This site on a VOC domain-containing protein sets acidic and basic side chains beside a small hydrophobic patch. A binder, here a nanobody, has to cover that patch while finding partners for the charges it takes out of water. All structures and outcomes are computed, each effect coming from a comparison of predicted interfaces rather than from measurement.

Target sequence: MSRIALVTLVVDDYDEAIRFYTEALGFRLVEDAPRPDGSRWVVVRPGGEGAELLLARAKGDAQRARVGDQTGGRVGFFLHTDDFARDHARMLAAGVTFLEEPRHEPYGSVAVFQDLYGNRWDLLQPAG

Starting nanobody, the first lead: EVQLVESGGGLVQAGGSLRLSCVASGIDISNNRLAWYRQPPGNERDWVATIGVKFTLYADSVKGRFTVSRDNAKNTLYLQMNSLEPEDTATYYCWDRQQKIWGQGTLVTVSS

Folding the sequences together gives this model.
């Protein structure tokens, strides 16, 4: 049985990104280990089960261009929640930008938000 | 042309204060995510502070001493730097994350 363990998010700065994901989104810092080349192995995750995020500092102009634009403007990340109203309100209070009013669809409650770099995410409470 | 122009750098004694400005032209920055970075002599560019629409983030080394702010009417980003230390000596740059544009930099020198 295989699963995706980590998904890479390219960032401008490790500490900037750690602060946003932990303080504004409520994620946990799982690992932050220095590497010999001066980079860091930085992993954050939401409170539930699933894939974790590897925060990777952009090297050079090509990778820097991808910060905030990993999918060319499509929603690239899907954050499930067990309580949409609670998490939506918490994220708004923390200053997270939502690109729409919440929608209540047969498949669940959903709204698109942006992280600190502008990557687009769904916040989704699945129906059921 | 889209430009960011920093100003307000200079020589200051330790413990002093400076306010840096970053004036934007060719774009409206009122809803942009903006950051200050600094490059100490002979070193890599380090992140200092970020201002989003409704949030601010600070590097640990400057937290409590530096304040980032924005004046939408003047299309200008500010960095208020208090309790300056010699380690704050650097060229300071503003960065627009949406436009992916750097300013030209302004030199801050903090003497003992």
């Amino acid at each position: 049985m295989s699963r995706i363990a980590l998904v890479t998010l390219v960032v401008d700065d490790y500490d900037e990104a750690i602060r946003f994901y932990t303080e504004a989104l409520g994620f946990r810092l799982v690992e932050d280990a220095p590497r010999p080349d001066g980079s860091r192995w930085v992993v954050v995750r939401p409170g539930g089960e699933g894939a974790e995020l590897l925060l990777a500092r952009a090297k050079g102009d090509a990778q820097r261009a991808r910060v905030g634009d990993q999918t060319g403007g499509r929603v690239g990340f899907f954050l499930h929640t067990d309580d949409f109203a609670r998490d939506h309100a918490r994220m708004l209070a923390a200053g997270v930008t939502f690109l729409e009013e919440p929608r209540h669809e047969p498949y669940g409650s959903v709204a698109v938000f942006q992280d600190l770099y502008g990557n687009r995410w769904d916040l989704l409470q699945p129906a059921g | 042309e889209v430009q960011l122009v920093e100003s307000g750098g200079g020589l200051v004694q330790a413990g002093g204060s400076l306010r840096l400005s970053c004036v934007a032209s060719g774009i409206d920055i009122s809803n942009n995510r903006l950051a200050w970075y600094r490059q100490p002599p002979g070193n890599e560019r380090d992140w200092v502070a970020t201002i989003g629409v409704k949030f601010t983030l600070y590097a640990d080394s400057v937290k409590g001493r530096f304040t980032v702010s924005r004046d939408n009417a003047k299309n200008t980003l500010y960095l208020q730097m208090n309790s300056l230390e010699p380690e704050d000596t650097a060229t300071y740059y503003c960065w627009d994350r949406q436009q992916k544009i750097w300013g030209q930099g302004t030199l801050v020198t903090v003497s003992s």

Numbering is sequential along each chain and follows no antibody scheme.

## Design 1

Predicted affinity after mutating arginine 33 to glutamate and tyrosine 58 to histidine turns out far lower. In the current lead, Arg33 of CDR1 hydrogen-bonds to target Gln114 and the Leu116 backbone, while the backbone of Tyr58 in CDR2 bonds to target Arg19. The variant finds no reliable pose. Glutamate cannot replace arginine as a hydrogen-bond donor, but either mutation could be responsible.

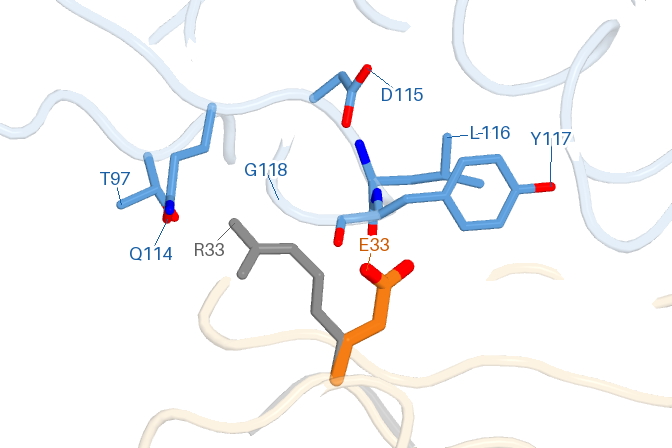
Arginine 33 to glutamate, overlaid on the earlier pose near Gln114 and Leu116, with the old side chain gray, the new one orange and target residues blue. These views use one predicted model apiece and draw its polar contacts as dashes; the text follows the consensus of the predictions, so the two can differ.

## Design 2

Mutating lysine 54 to threonine and leucine 57 to glutamate greatly weakens predicted binding. In CDR2, Lys54 rests on target Gly95, and Leu57 on target Arg19 and Phe20. No dependable pose remains. A charge against Phe20 may be costly, though the two effects cannot be separated.

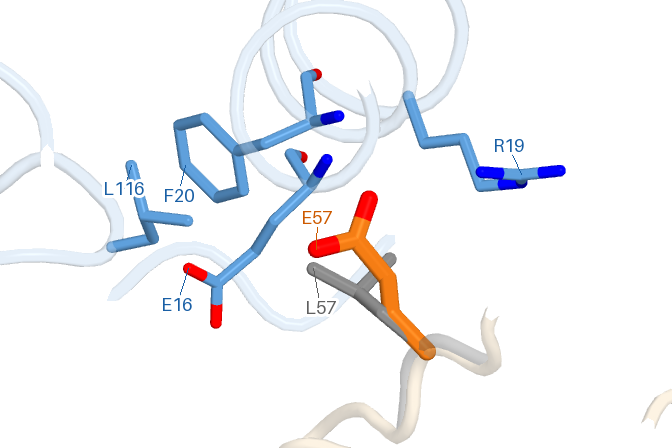
Leucine 57 to glutamate, overlaid on the earlier pose near target Arg19 and Phe20.

## Design 3

With phenylalanine 55 mutated to asparagine, modelled binding is much weaker than for the current lead. This CDR2 ring covers target Phe20, Gly95 and Leu116. Small, polar asparagine probably cannot fill that hydrophobic patch, and the pose becomes uncertain.

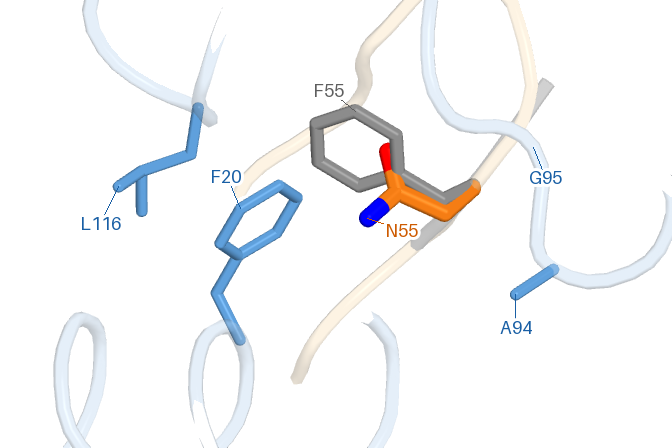
Phenylalanine 55 to asparagine, overlaid on the earlier pose near target Phe20, Gly95 and Leu116.

## Design 4

In this model, arginine 33 to histidine appears to leave the nanobody no better or worse at binding. Histidine still touches target Leu116 and bonds to its backbone. The bond to target Gln114 disappears, as does one from framework Trp47 to target Glu16, apparently at little cost. The lead is unchanged.

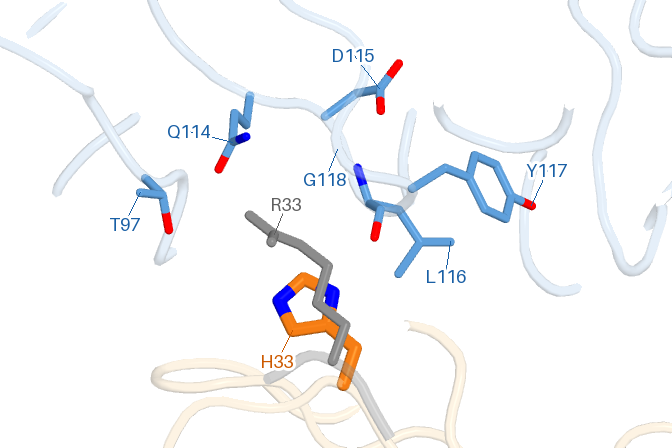
Arginine 33 to histidine beside target Gln114 and Leu116.

## Design 5

Computed affinity after leucine 57 to isoleucine and arginine 97 to leucine decreases relative to the current lead. Arg97 in CDR3 forms salt bridges with target Asp12 and Glu16, which leucine cannot make. The nanobody docks differently: Leu97 meets target Asp69, Gly72 and Gly73, and Ile57 meets target Asp12, Arg64 and Val67. Losing the charge is a plausible cause, though it is not isolated.

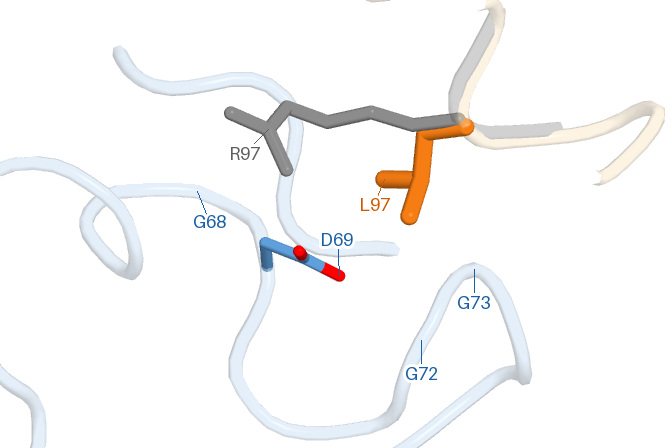
Arginine 97 to leucine near target Asp69, Gly72 and Gly73, with the old binder overlaid on the new pose.

## Design 6

The variant combining arginine 33 to histidine with tyrosine 58 to threonine shows better predicted binding and becomes the current lead. His33 holds target Leu116 as in design 4, and Thr58 keeps the backbone bond to target Arg19, while the binder's Phe55 loses touch with target Phe20. Since His33 alone is neutral, Thr58 seems to matter, alone or in combination. The contacts do not explain the gain.

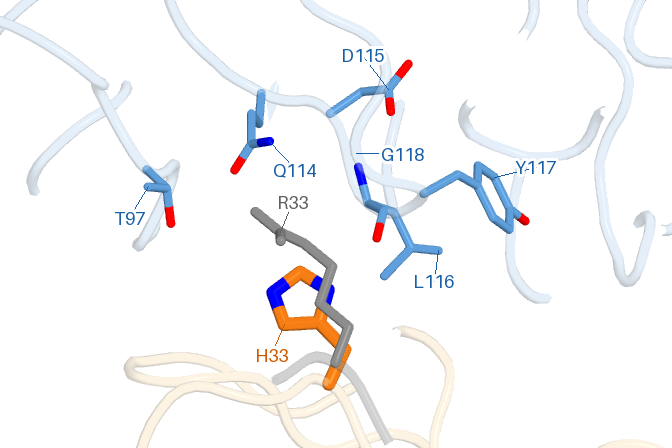
Arginine 33 to histidine near target Gln114 and Leu116.

## Design 7

Predicted affinity after threonine 50 to valine and threonine 58 to tyrosine turns out far lower. Thr50 in CDR2 hydrogen-bonds to target Glu16. Valine, similar in shape but without the hydroxyl, only grazes target Glu16 and Leu116, and Tyr58 hardly reaches target Arg19. Design 4 tolerates Tyr58, so the missing hydroxyl probably contributes.

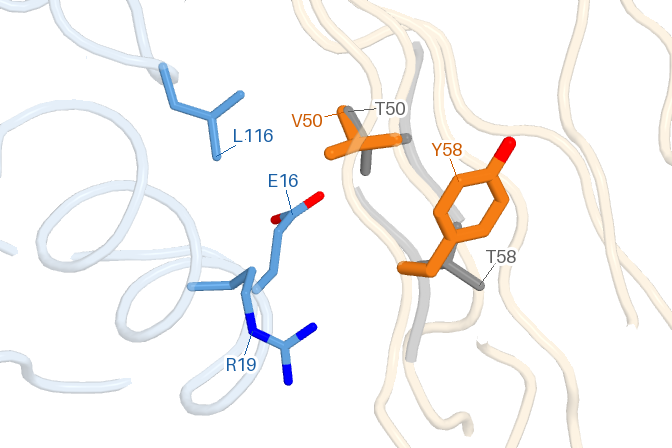
Threonine 50 to valine and threonine 58 to tyrosine near target Glu16, Arg19 and Leu116.

## Design 8

Threonine 50 to glycine sharply weakens modelled binding. The bond to target Glu16 goes, and glycine makes no lasting contact. The pose shifts, moving the binder's His33 from target Leu116 to Tyr117 and Gly118. This suggests that Thr50 helps hold the nanobody in register.

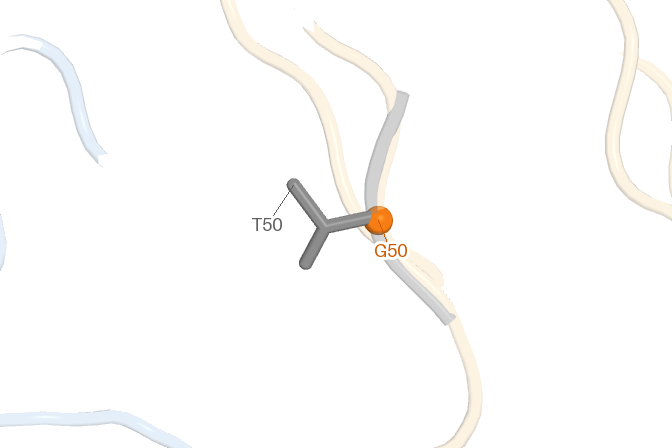
Threonine 50 to glycine, with the old binder overlaid on the new pose and no target residue close enough to draw.

## Design 9

With threonine 50 mutated to lysine and threonine 58 to aspartate, expected binding is much weaker than for the current lead. Lysine could in principle pair with target Glu16, but the nanobody docks differently. Lys50 bonds to the target backbone at Arg64, Ala65 and Val67, and the Asp58 backbone bonds to target Arg64 instead of Arg19. Either mutation could drive the move.

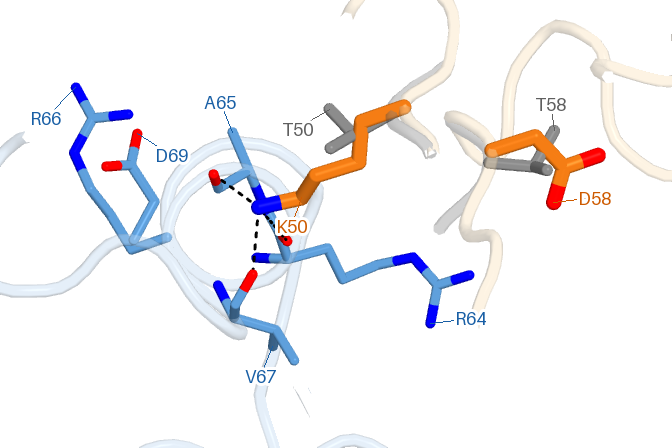
Threonine 50 to lysine and threonine 58 to aspartate near target Arg64, Ala65 and Val67, with the old binder overlaid on the new pose.

## Design 10

In this model, arginine 97 to asparagine appears to leave the nanobody far worse at binding. Arg97 bridges target Asp12 and Glu16 and lies against Leu116 and Tyr117. Asparagine gives no trustworthy pose, probably because it lacks both the charge and the reach.

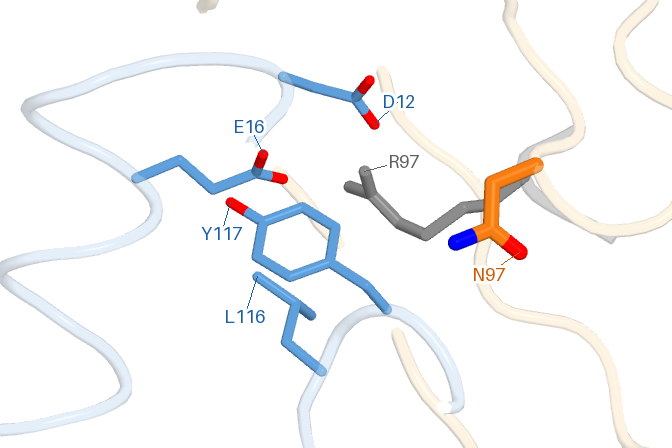
Arginine 97 to asparagine, overlaid on the earlier pose near target Asp12, Glu16 and Tyr117.

## Design 11

Computed affinity after threonine 50 to isoleucine falls far below the current lead's, with no settled pose. Isoleucine keeps threonine's branching but offers only hydrocarbon to target Glu16, again pointing to the hydroxyl.

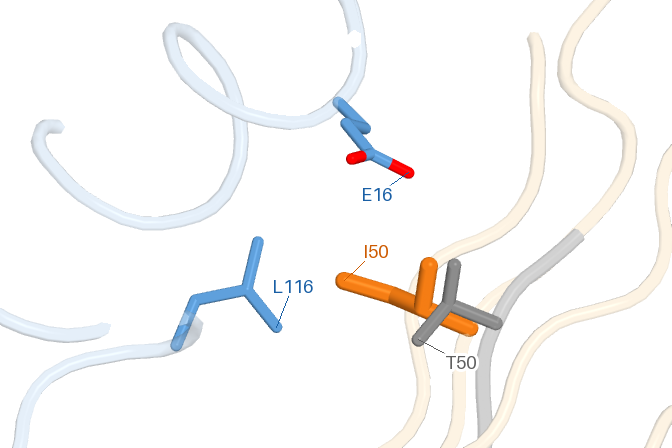
Threonine 50 to isoleucine near target Glu16 and Leu116.

## Design 12

The variant with threonine 50 to lysine and lysine 54 to isoleucine shows much poorer predicted binding. It replaces the side chains touching target Glu16 and Gly95 and has no reliable pose. Lysine may be too long for position 50, though it is never tested there alone.

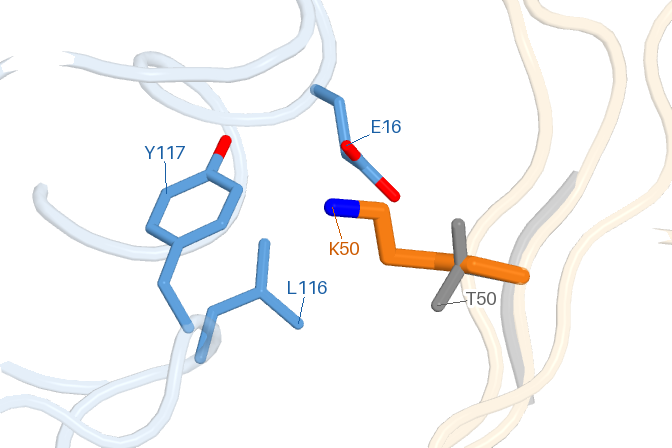
Threonine 50 to lysine, overlaid on the earlier pose near target Glu16, Leu116 and Tyr117.

## Design 13

Predicted affinity after arginine 97 to lysine turns out higher, making this the current lead. Lysine keeps the salt bridges to target Asp12 and Glu16 and the packing against Leu116 and Tyr117. The binder's Trp95 gains a hydrogen bond to target Asp12, perhaps because the slimmer cation leaves it room.

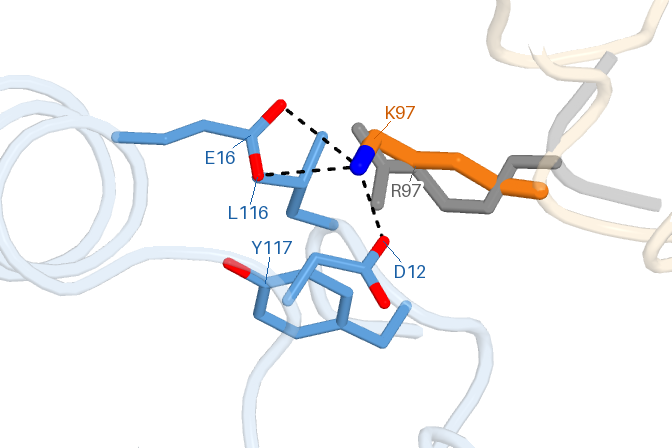
Arginine 97 to lysine among target Asp12, Glu16, Leu116 and Tyr117.

## Design 14

Mutating alanine 35 to lysine and threonine 58 to valine weakens modelled binding. Ala35 in CDR1 only brushes target Glu16, whereas Lys35 forms salt bridges with target Asp12, Asp13 and Glu16. However, the binder's Trp47 and Lys97 lose their bonds to Glu16, and its Trp95 the bond to Asp12. Val58 also gives up the backbone bond to target Arg19. The added lysine may simply displace existing partners, but valine could share the blame.

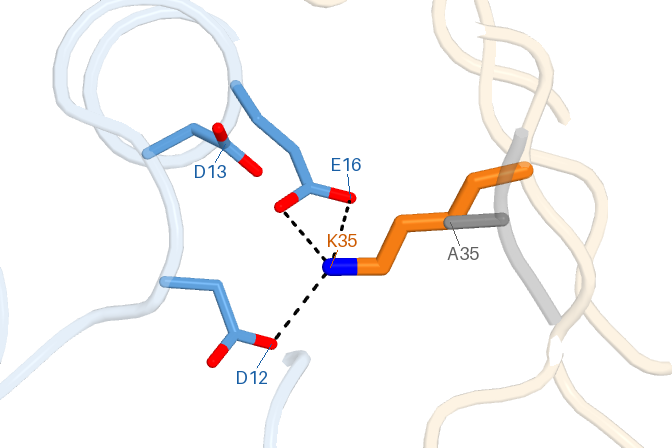
Alanine 35 to lysine beside target Asp12, Asp13 and Glu16.

## Design 15

With threonine 50 mutated to phenylalanine, expected binding is much weaker than for the current lead, and the pose is uncertain. Threonine both bonds to and packs against target Glu16. The ring cannot make that bond and probably crowds the carboxylate.

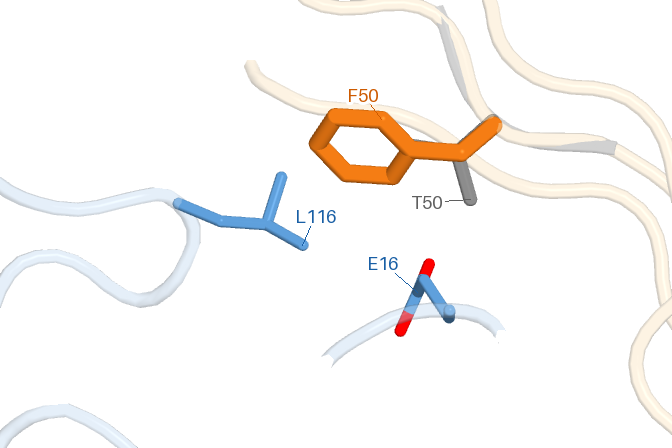
Threonine 50 to phenylalanine, overlaid on the earlier pose near target Glu16 and Leu116.

## Design 16

In this model, histidine 33 to tyrosine appears to leave the nanobody far worse at binding, without a dependable pose. Histidine and arginine both bond to the backbone of target Leu116. Tyrosine can also donate a hydrogen bond, but its larger rigid ring may misplace the donor.

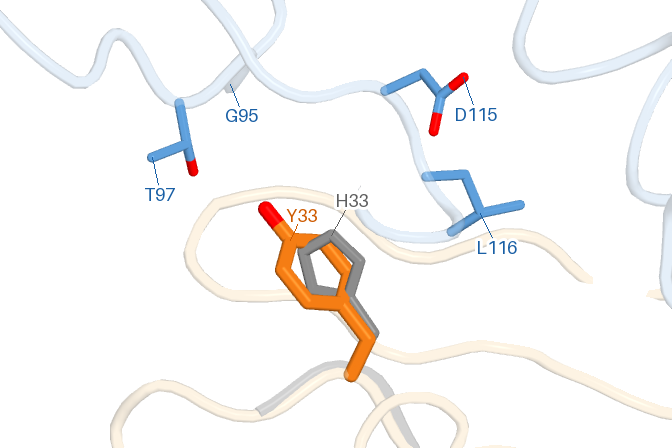
Histidine 33 to tyrosine, overlaid on the earlier pose near target Asp115 and Leu116.

## Design 17

Computed affinity after histidine 33 to arginine and threonine 58 to isoleucine increases over the current lead's, and both are kept. Arg33 makes the same contacts with target Leu116 as histidine, and Ile58 preserves the backbone bond to target Arg19. These unchanged contacts do not explain the gain, and neither mutation can be credited alone.

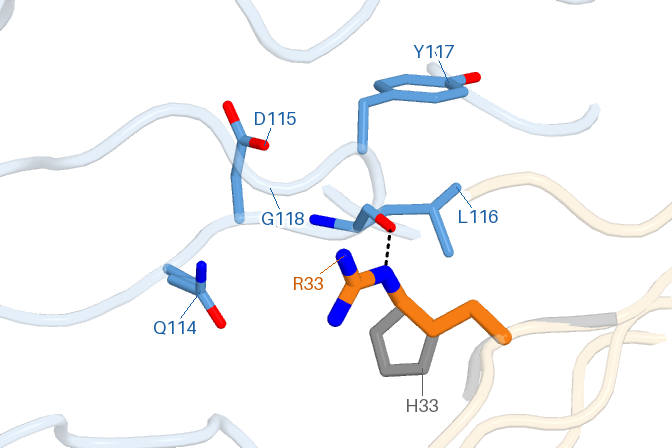
Histidine 33 to arginine near target Gln114 and Leu116.

## What the predictions favor

Design 17 is the best overall, with a confidently modelled interface and far stronger predicted binding than the start. Its net mutations are tyrosine 58 to isoleucine and arginine 97 to lysine.

Final sequence: EVQLVESGGGLVQAGGSLRLSCVASGIDISNNRLAWYRQPPGNERDWVATIGVKFTLIADSVKGRFTVSRDNAKNTLYLQMNSLEPEDTATYYCWDKQQKIWGQGTLVTVSS

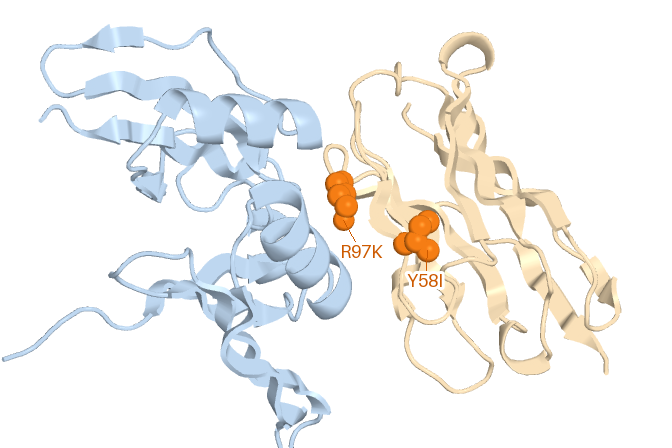
The final complex, with the target pale blue, the binder pale orange and side chains that differ from the start as orange spheres.

At the target's acidic Asp12 and Glu16, the predictions favor a long cation at binder position 97, lysine over arginine, and the small hydroxyl-bearing threonine at 50. The binder's Trp47 and Trp95 add hydrogen bonds there.

Around target Leu116, they favor arginine or histidine at binder position 33 to bond to the backbone, and phenylalanine at 55 to cover the hydrophobic surface. Near target Arg19 and Phe20, the best design keeps Leu57 for packing and Asp60 for a salt bridge. Binder position 58 bonds through its backbone, with threonine or isoleucine in the improved designs.

The predictions argue against replacing the binder's Thr50, removing the charge at 97, or placing asparagine at 55 or tyrosine at 33. Less certainly, they disfavor acidic side chains at 33, 57 and 58, and an extra lysine at 35 that competes for carboxylates already paired.